Researcher: The target is an Mtc1 family protein from Actinomycetes: MAWTWRFEKADGSETEPAVAPEEFPTQGDAESWIGEVWKELLEGGTDQVTLLDDGSKVYGPMSLHAQDGYEGENV

The starting antibody Fv, numbered sequentially along its heavy (HC) and light (LC) chains, is: VH: QVQLVQSGAEVKKPGSSVKVSCKASGYSLSTSFMEWVRQAPGQGLEWMGIIFAPINWTDYNQRFKGRVTITADESTSTAYMELSSLRSEDTAVYYCARYTYDHGPFIYLWGQGTLVTVSS VL: DIVMTQTPLSLSVTPGQPASISCRSSQSLLSSSGTNSLHWYLQKPGQSPQLLIYEASNRASGVPDRFSGSGSGTDFTLKISRVEAEDVGVYYCMQTRQLPHTFGQGTKLEIK

Predicted complex (target, then binder):
């Protein structure tokens, strides 16, 4: 029973994170962690993350790429 | 002291836009979520949206989608909420709010509120 | 969206008497770690909301022990053991289990 992040490529497929994944006792701990490591995850090939509560999606995907609005939308 | 200080009250005409600022003092936005909540006169609280400030990731209440834009500027520790195509129903007090990292997501710190009045 | 329903919407209480406010959610707010993402706020006249209770039953710093929260899953209660004049205002429950976060309609507490 743990809070975790799922690490994803832009297409939603799972990828191996550059930062060792952790299990968190609370949602706040998970959110604090992603705020600390998101740059290293991005540089290591993670494009987006999804927050899970014991495997169930809470929110996401949250893109680690800077948000440029609708102009970043692709075919 | 940790505070959220919002910009002053505004009077707007229907069809225009408003941009409310929310400056964080006593801490940094670099690792935090911030929410926006509004309250029409005599009404309850209505959640508008959330931002993860470092990357400007947002999620909005669907009833405002297309009219609300939430942004943050980490260098000035300031978040912004812009509401476009204003209607008289948008008359409300707008709050920025920050939730805690320590125990899970709940709002523990609110700005003082910004009254936006939309009238012809 | 998770719908939050508060009852009653209005309370008039004699000073020193207890008060009880109910909040029900349309879906369970209980996490796998056993915490409930249900929080209580008081908005005093002319003020911003302030946190009273977080995660169903934990009093926020500085909140008197006459305030207590209980419940789990879909049914939650805020109790005030002895109402004081400073307790007047509107009480809101809020869920943070899912986006969008949602509030109950509010319960206005007044002194008789």
């Amino acid at each position: 029973m743990a809070w975790t992040w799922r690490f994803e490529k832009a297409d939603g497929s799972e990828t191996e994170p550059a930062v060792a994944p952790e299990e968190f006792p609370t949602q706040g701990d998970a959110e604090s962690w992603i705020g600390e490591v998101w740059k290293e995850l991005l540089e290591g090939g993670t494009d987006q993350v999804t927050l899970l509560d014991d495997g169930s999606k809470v929110y996401g995907p949250m893109s680690l790429h800077a948000q440029d609005g609708y102009e970043g939308e692709n075919v | 002291q940790v505070q959220l200080v919002q910009s002053g009250a505004e009077v707007k005409k229907p069809g225009s836009s408003v941009k409310v600022s929310c400056k964080a003092s006593g801490y940094s936005l670099s690792t935090s979520f911030m929410e926006w909540v509004r309250q029409a006169p005599g009404q309850g609280l209505e959640w508008m949206g959330i931002i993860f400030a470092p990357i400007n990731w947002t999620d909005y209440n669907q009833r405002f989608k297309g009219r609300v834009t939430i942004t943050a500027d980490e260098s000035t520790s300031t978040a912004y909420m812009e509401l476009s195509s204003l209607r008289s129903e948008d008359t409300a007090v707008y709050y920025c709010a920050r939730y805690t990292y320590d125990h899970g997501p709940f709002i523990y710190l609110w700005g003082q509120g910004t009254l936006v009045t939309v009238s012809s | 969206d998770i719908v939050m329903t508060q009852t009653p919407l209005s309370l008039s209480v004699t000073p020193g008497q207890p008060a009880s406010i109910s909040c029900r959610s349309s879906q369970s707010l209980l996490s796998s770690s056993g915490t409930n993402s249900l929080h209580w706020y008081l908005q005093k006249p002319g003020q911003s909301p302030q946190l009273l209770i977080y995660e169903a039953s934990n009093r926020a710093s500085g909140v008197p022990d006459r305030f207590s929260g209980s419940g789990s899953g879909t049914d939650f209660t805020l109790k005030i053991s002895r109402v004081e004049a400073e307790d007047v205002g509107v009480y809101y429950c809020m869920q943070t289990r899912q986006l969008p976060h949602t509030f109950g309609q509010g319960t206005k507490l007044e002194i008789k």

Modeller: All structures and outcomes here are computed predictions, with no experimental test behind them.

Researcher: What does LC R97Y do?

Modeller: Predicted binding is about the same, so the starting design remains the current lead. In CDR-L3, arginine's salt bridge to target D53 becomes a hydrogen bond from tyrosine, while HC Y99 gains a hydrogen bond to target Q27. These may offset the lost charge pairing.

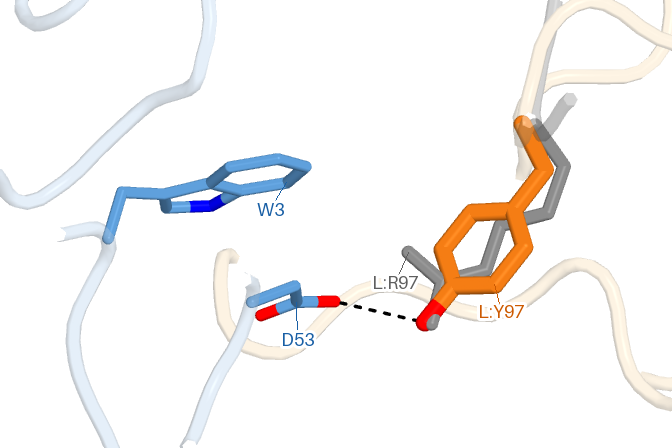
LC R97Y, with the old side chain gray, the new one orange, and target W3 and D53 blue. The close-ups each come from a single predicted structure, whose polar contacts are dashed; the text follows the consensus of the predictions, so the two can differ.

Researcher: And HC P54K, in CDR-H2?

Modeller: This mutant is predicted to bind more tightly and becomes the current lead. Proline rests against target W38, whereas lysine, in a shifted pose, lies against target G35 and forms a salt bridge with E36. A positive charge probably suits this acidic helix.

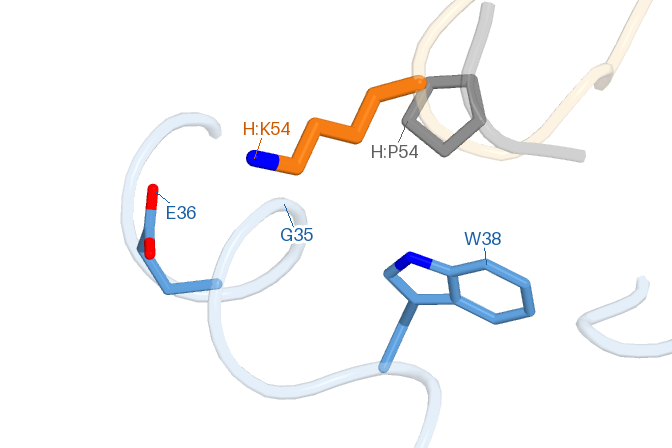
HC P54K with target G35, E36 and W38.

Researcher: What about HC K54P together with HC N56E?

Modeller: The pair underperforms in silico. Restoring proline trades the target G35 and E36 contacts for a graze of W38. HC N56 only brushes target A66, and glutamate finds no stable partner. LC S33 also loses its hydrogen bonds to target W3 and P25. Losing the salt bridge plausibly hurts, though the glutamate's share is unclear.

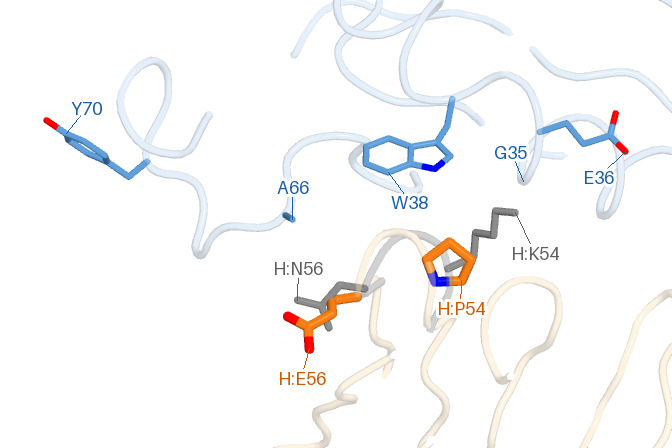
HC K54P and N56E with target G35, E36, W38 and A66.

Researcher: How do HC F33P and HC D102T fare together?

Modeller: They make a far poorer predicted binder, with no reliable placement on the target. In the current lead, F33 of CDR-H1 leans on target E31, while D102 of CDR-H3 has no lasting contact. Proline removes the aromatic ring and may distort the backbone, but this mutant cannot separate the substitutions.

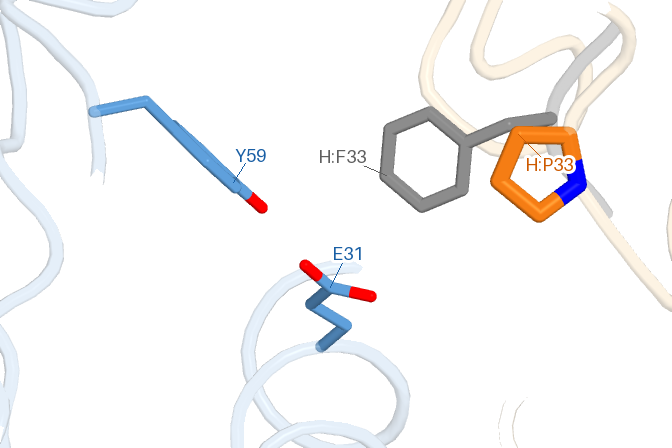
HC F33P with target E31 and Y59.

Researcher: What happens with HC F33W?

Modeller: It is predicted to bind more weakly, so phenylalanine stays. Tryptophan keeps the contact with target E31 and also reaches Y59, so the contacts don't explain the decline. The larger ring may fit less comfortably.

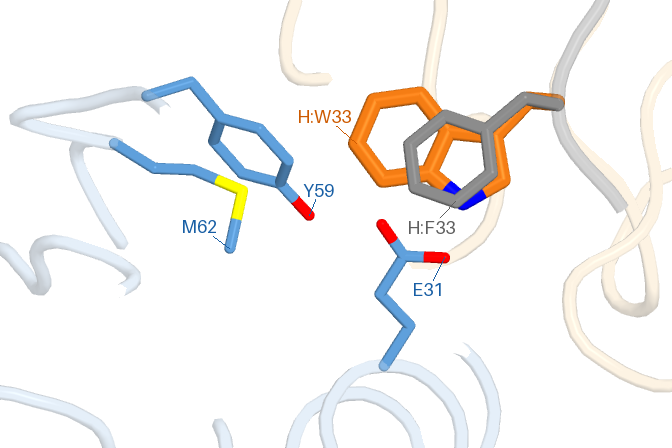
HC F33W with target E31, Y59 and M62.

Researcher: And HC W57L, in CDR-H2?

Modeller: It underperforms the current lead by a wide margin in silico. Tryptophan covers target Y59 and M62, while the leucine mutant has no dependable pose. A short, branched side chain may fit this hydrophobic patch poorly.

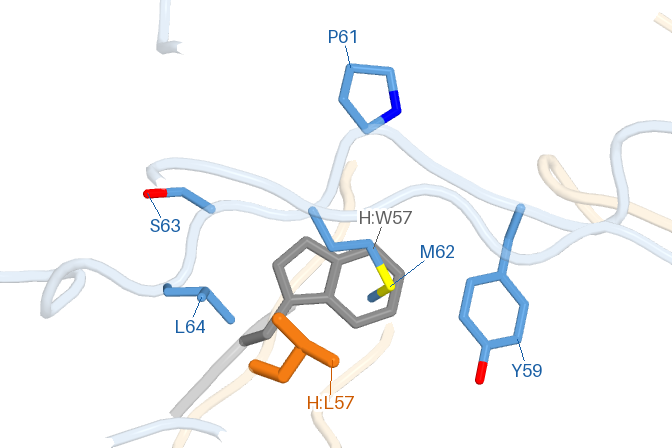
HC W57L with target Y59, M62 and L64.

Researcher: What does LC S32H do in CDR-L1?

Modeller: The mutant is predicted to bind far more weakly. Histidine retains the contacts with target M1 and D54 and the backbone hydrogen bond to D53, but merely presses against D53 where serine's side chain hydrogen-bonds to it. The small hydroxyl seems well matched to this carboxylate.

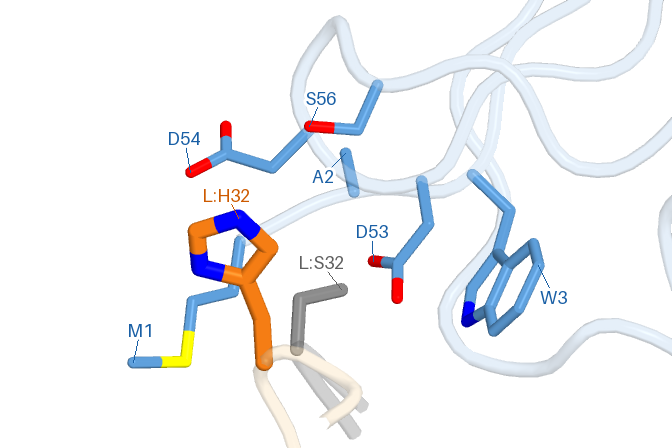
LC S32H with target M1, D53 and D54.

Researcher: How about HC F52D?

Modeller: It is a much poorer predicted binder, and its position on the target is uncertain. This CDR-H2 phenylalanine sits against target I34 and M62. Aspartate probably fares badly because it brings a charge to a nonpolar surface, near an already acidic helix.

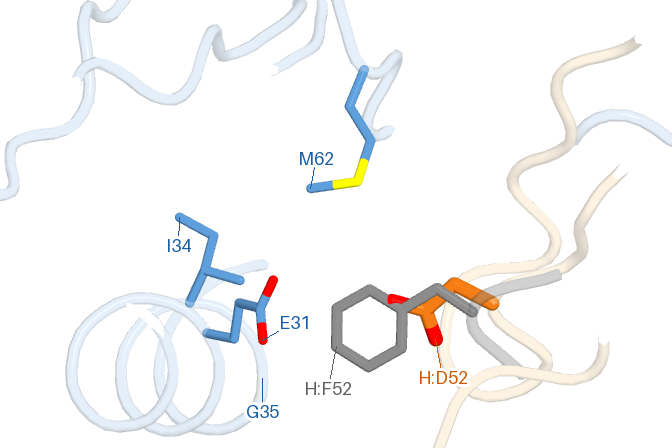
HC F52D with target E31, I34, G35 and M62.

Researcher: And LC Q98I, in CDR-L3?

Modeller: It outperforms the current lead in silico and takes its place, carrying HC K54 along. Glutamine skims target V58, and isoleucine lightly meets both K57 and V58. A nonpolar side chain may suit this strand, although such faint contacts explain little.

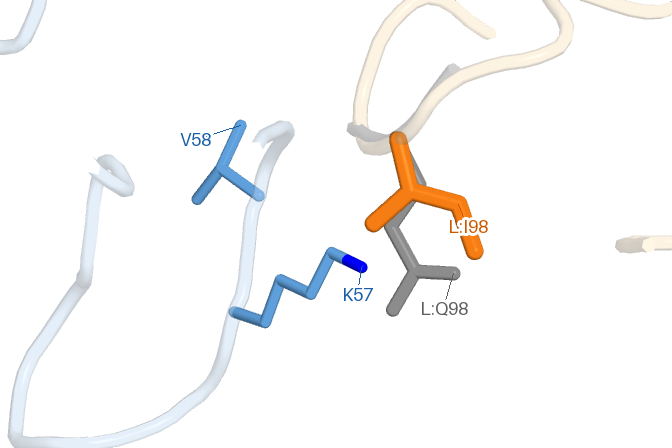
LC Q98I with target K57 and V58.

Researcher: What comes of LC S33Q?

Modeller: Predicted binding is essentially unchanged, and serine stays in CDR-L1. Glutamine preserves the hydrogen bond to target W3 and exchanges the one to the P25 backbone for contact with T26. That suggests some latitude among polar side chains.

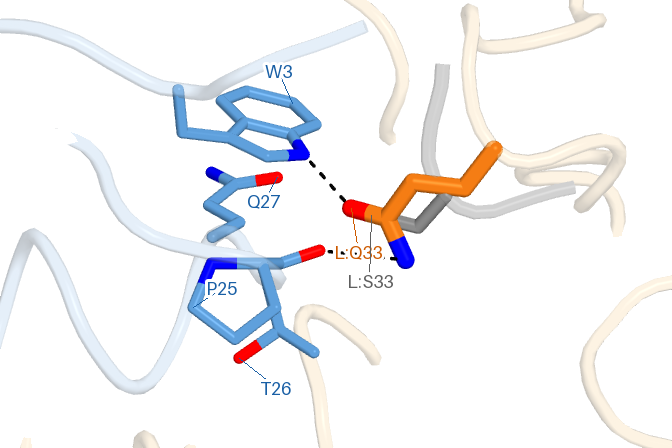
LC S33Q with target W3, P25 and T26.

Researcher: What if HC F52H is combined with LC S33M?

Modeller: That mutant is predicted to bind much more weakly. Histidine gives up phenylalanine's contacts with target I34 and M62, only grazing E31 and G35. Methionine lies against target M1 and P25 without serine's hydrogen bonds. HC K54 gains a hydrogen bond to the target G35 backbone and HC Y99 settles against target E31, apparently without compensating. Either substitution could be responsible.

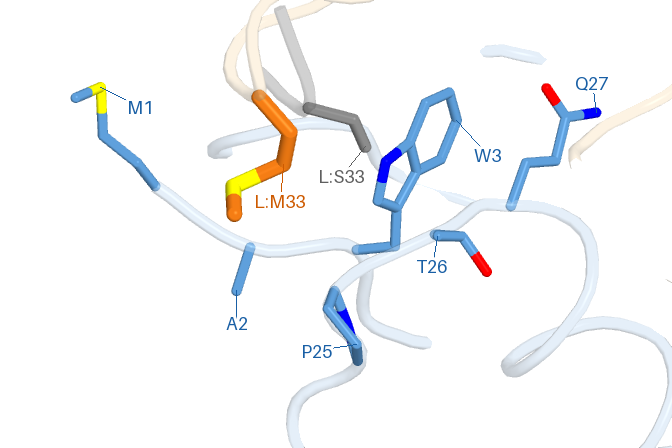
LC S33M with target M1, W3 and P25.

Researcher: And HC F33P alone?

Modeller: It underperforms heavily in silico. Proline loses the contact with target E31, and the pose shifts. HC F52 moves from target I34 and M62 to Y59, HC Y99 loses its hydrogen bond to target E31, and HC H103 gains one to target D29. The proline is thus damaging without HC D102T, perhaps because phenylalanine helps seat the neighbouring loops.

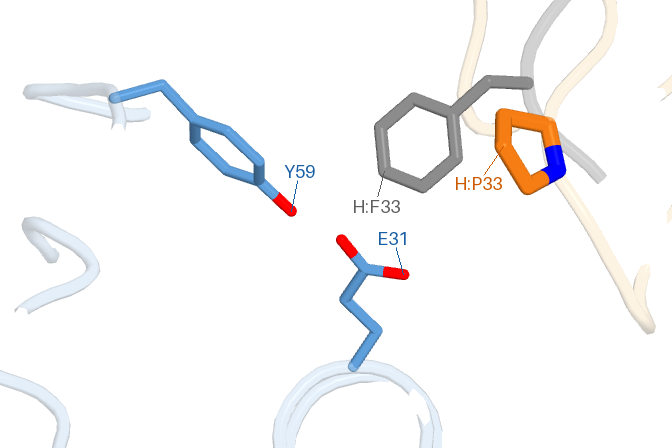
HC F33P with target E31 and Y59.

Researcher: How does LC I98V compare?

Modeller: It is an equivalent predicted binder, or nearly so, and isoleucine is kept. Valine makes the same glancing contacts with target K57 and V58, so isoleucine's extra carbon seems to matter little.

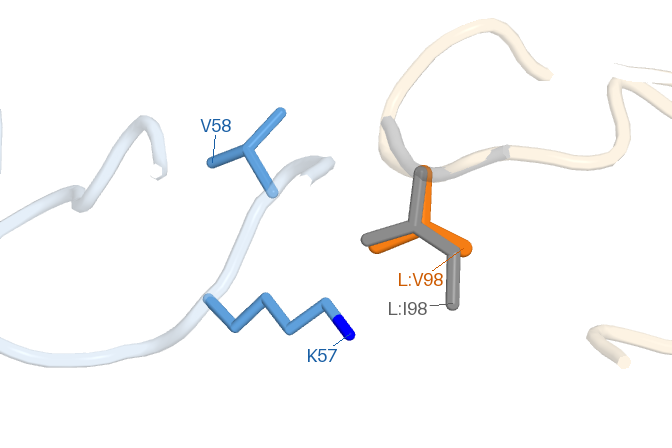
LC I98V with target K57 and V58.

Researcher: What about HC W57M with HC Y99R?

Modeller: This is a better predicted binder, and both substitutions enter the current lead. In CDR-H3, tyrosine's hydrogen bonds to target Q27 and E31 give way to an arginine salt bridge with E31. Methionine meets target M62 and L64, where tryptophan meets Y59 and M62.

The pose shifts too. Hydrogen bonds form from HC K54 to the target G35 backbone and from LC S32 to target W3. HC D59 reaches target M62 as HC F52 and I55 leave it, and HC Y101 leaves target E31. Charge pairing and methionine's flexibility may both help, but neither substitution can be credited alone.

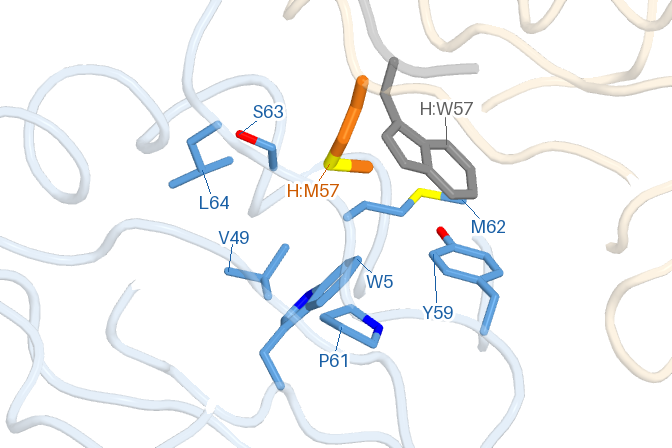
HC W57M with target Y59, M62 and L64.

Researcher: And HC F33M with HC K54A?

Modeller: Together they are predicted to bind far more weakly. Methionine still meets target E31, but alanine only brushes W38, losing lysine's bonds to target G35 and E36. HC F52 and D59 lose target G35 and M62 respectively, while HC Y101 regains target E31. This fits a role for the lysine's charge, though methionine may also contribute.

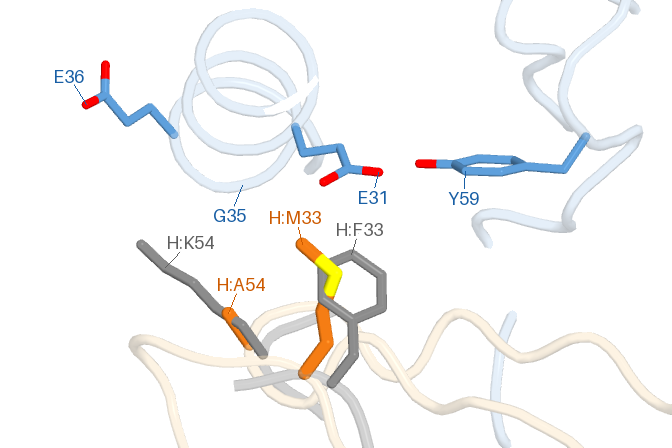
HC F33M and K54A with target E31, G35, E36 and Y59.

Researcher: What do LC S31R and LC I98L do together?

Modeller: The result is a far poorer predicted binder, in a different pose. Serine in CDR-L1 sits against target W3, whereas arginine contacts target E22 and W33 and forms salt bridges with E22 and E36. LC residue 98 moves from target V58 to P25. The new salt bridges apparently cannot make up for the lost arrangement, and either substitution might drive the move.

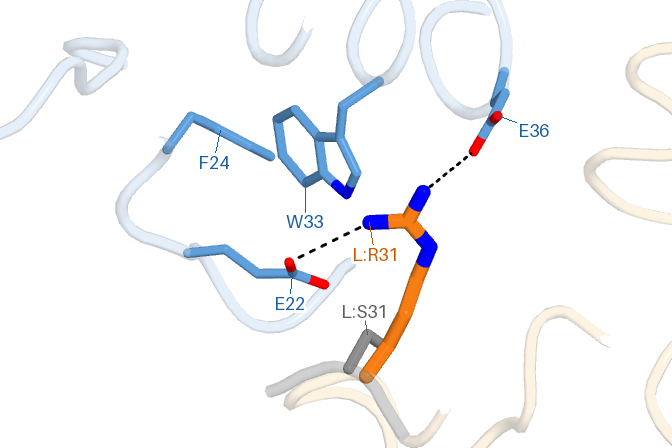
LC S31R, with the old binder laid onto the new pose, beside target E22, W33 and E36.

Researcher: Which design is best overall?

Modeller: The one carrying HC P54K, W57M and Y99R with LC Q98I. It is predicted to bind far more tightly than the start, with a confidently modelled interface. Its sequence is: VH: QVQLVQSGAEVKKPGSSVKVSCKASGYSLSTSFMEWVRQAPGQGLEWMGIIFAKINMTDYNQRFKGRVTITADESTSTAYMELSSLRSEDTAVYYCARRTYDHGPFIYLWGQGTLVTVSS VL: DIVMTQTPLSLSVTPGQPASISCRSSQSLLSSSGTNSLHWYLQKPGQSPQLLIYEASNRASGVPDRFSGSGSGTDFTLKISRVEAEDVGVYYCMQTRILPHTFGQGTKLEIK

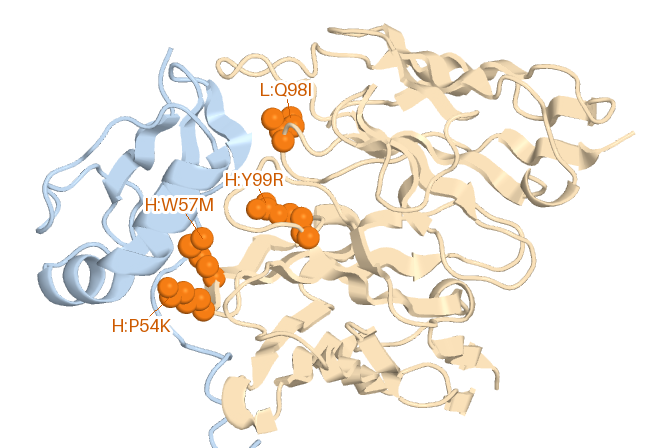
The final complex, with the target pale blue, the binder pale orange and side chains that differ from the start as orange spheres.

Researcher: What does this target want from a binder?

Modeller: The predictions favor long, positive side chains facing its acidic helix: HC K54 at target E36 and HC R99 at target E31. Nearby, they favor phenylalanine at HC 33 and 52, against target E31 and G35, and hydrophobic HC M57 against target M62 and L64. HC M57 and R99 are supported only as a pair.

On the light chain, they favor a small hydroxyl at LC 32 for target D53, a hydrogen-bonding residue at LC 33 for target W3, and isoleucine or valine at LC 98 beside target V58. Arginine or tyrosine serves at LC 97, facing target D53.

They argue against proline or tryptophan at HC 33, aspartate at HC 52, leucine at HC 57 and histidine at LC 32. Extra contacts, even salt bridges, are not favored in themselves when they come with the loss of this fit.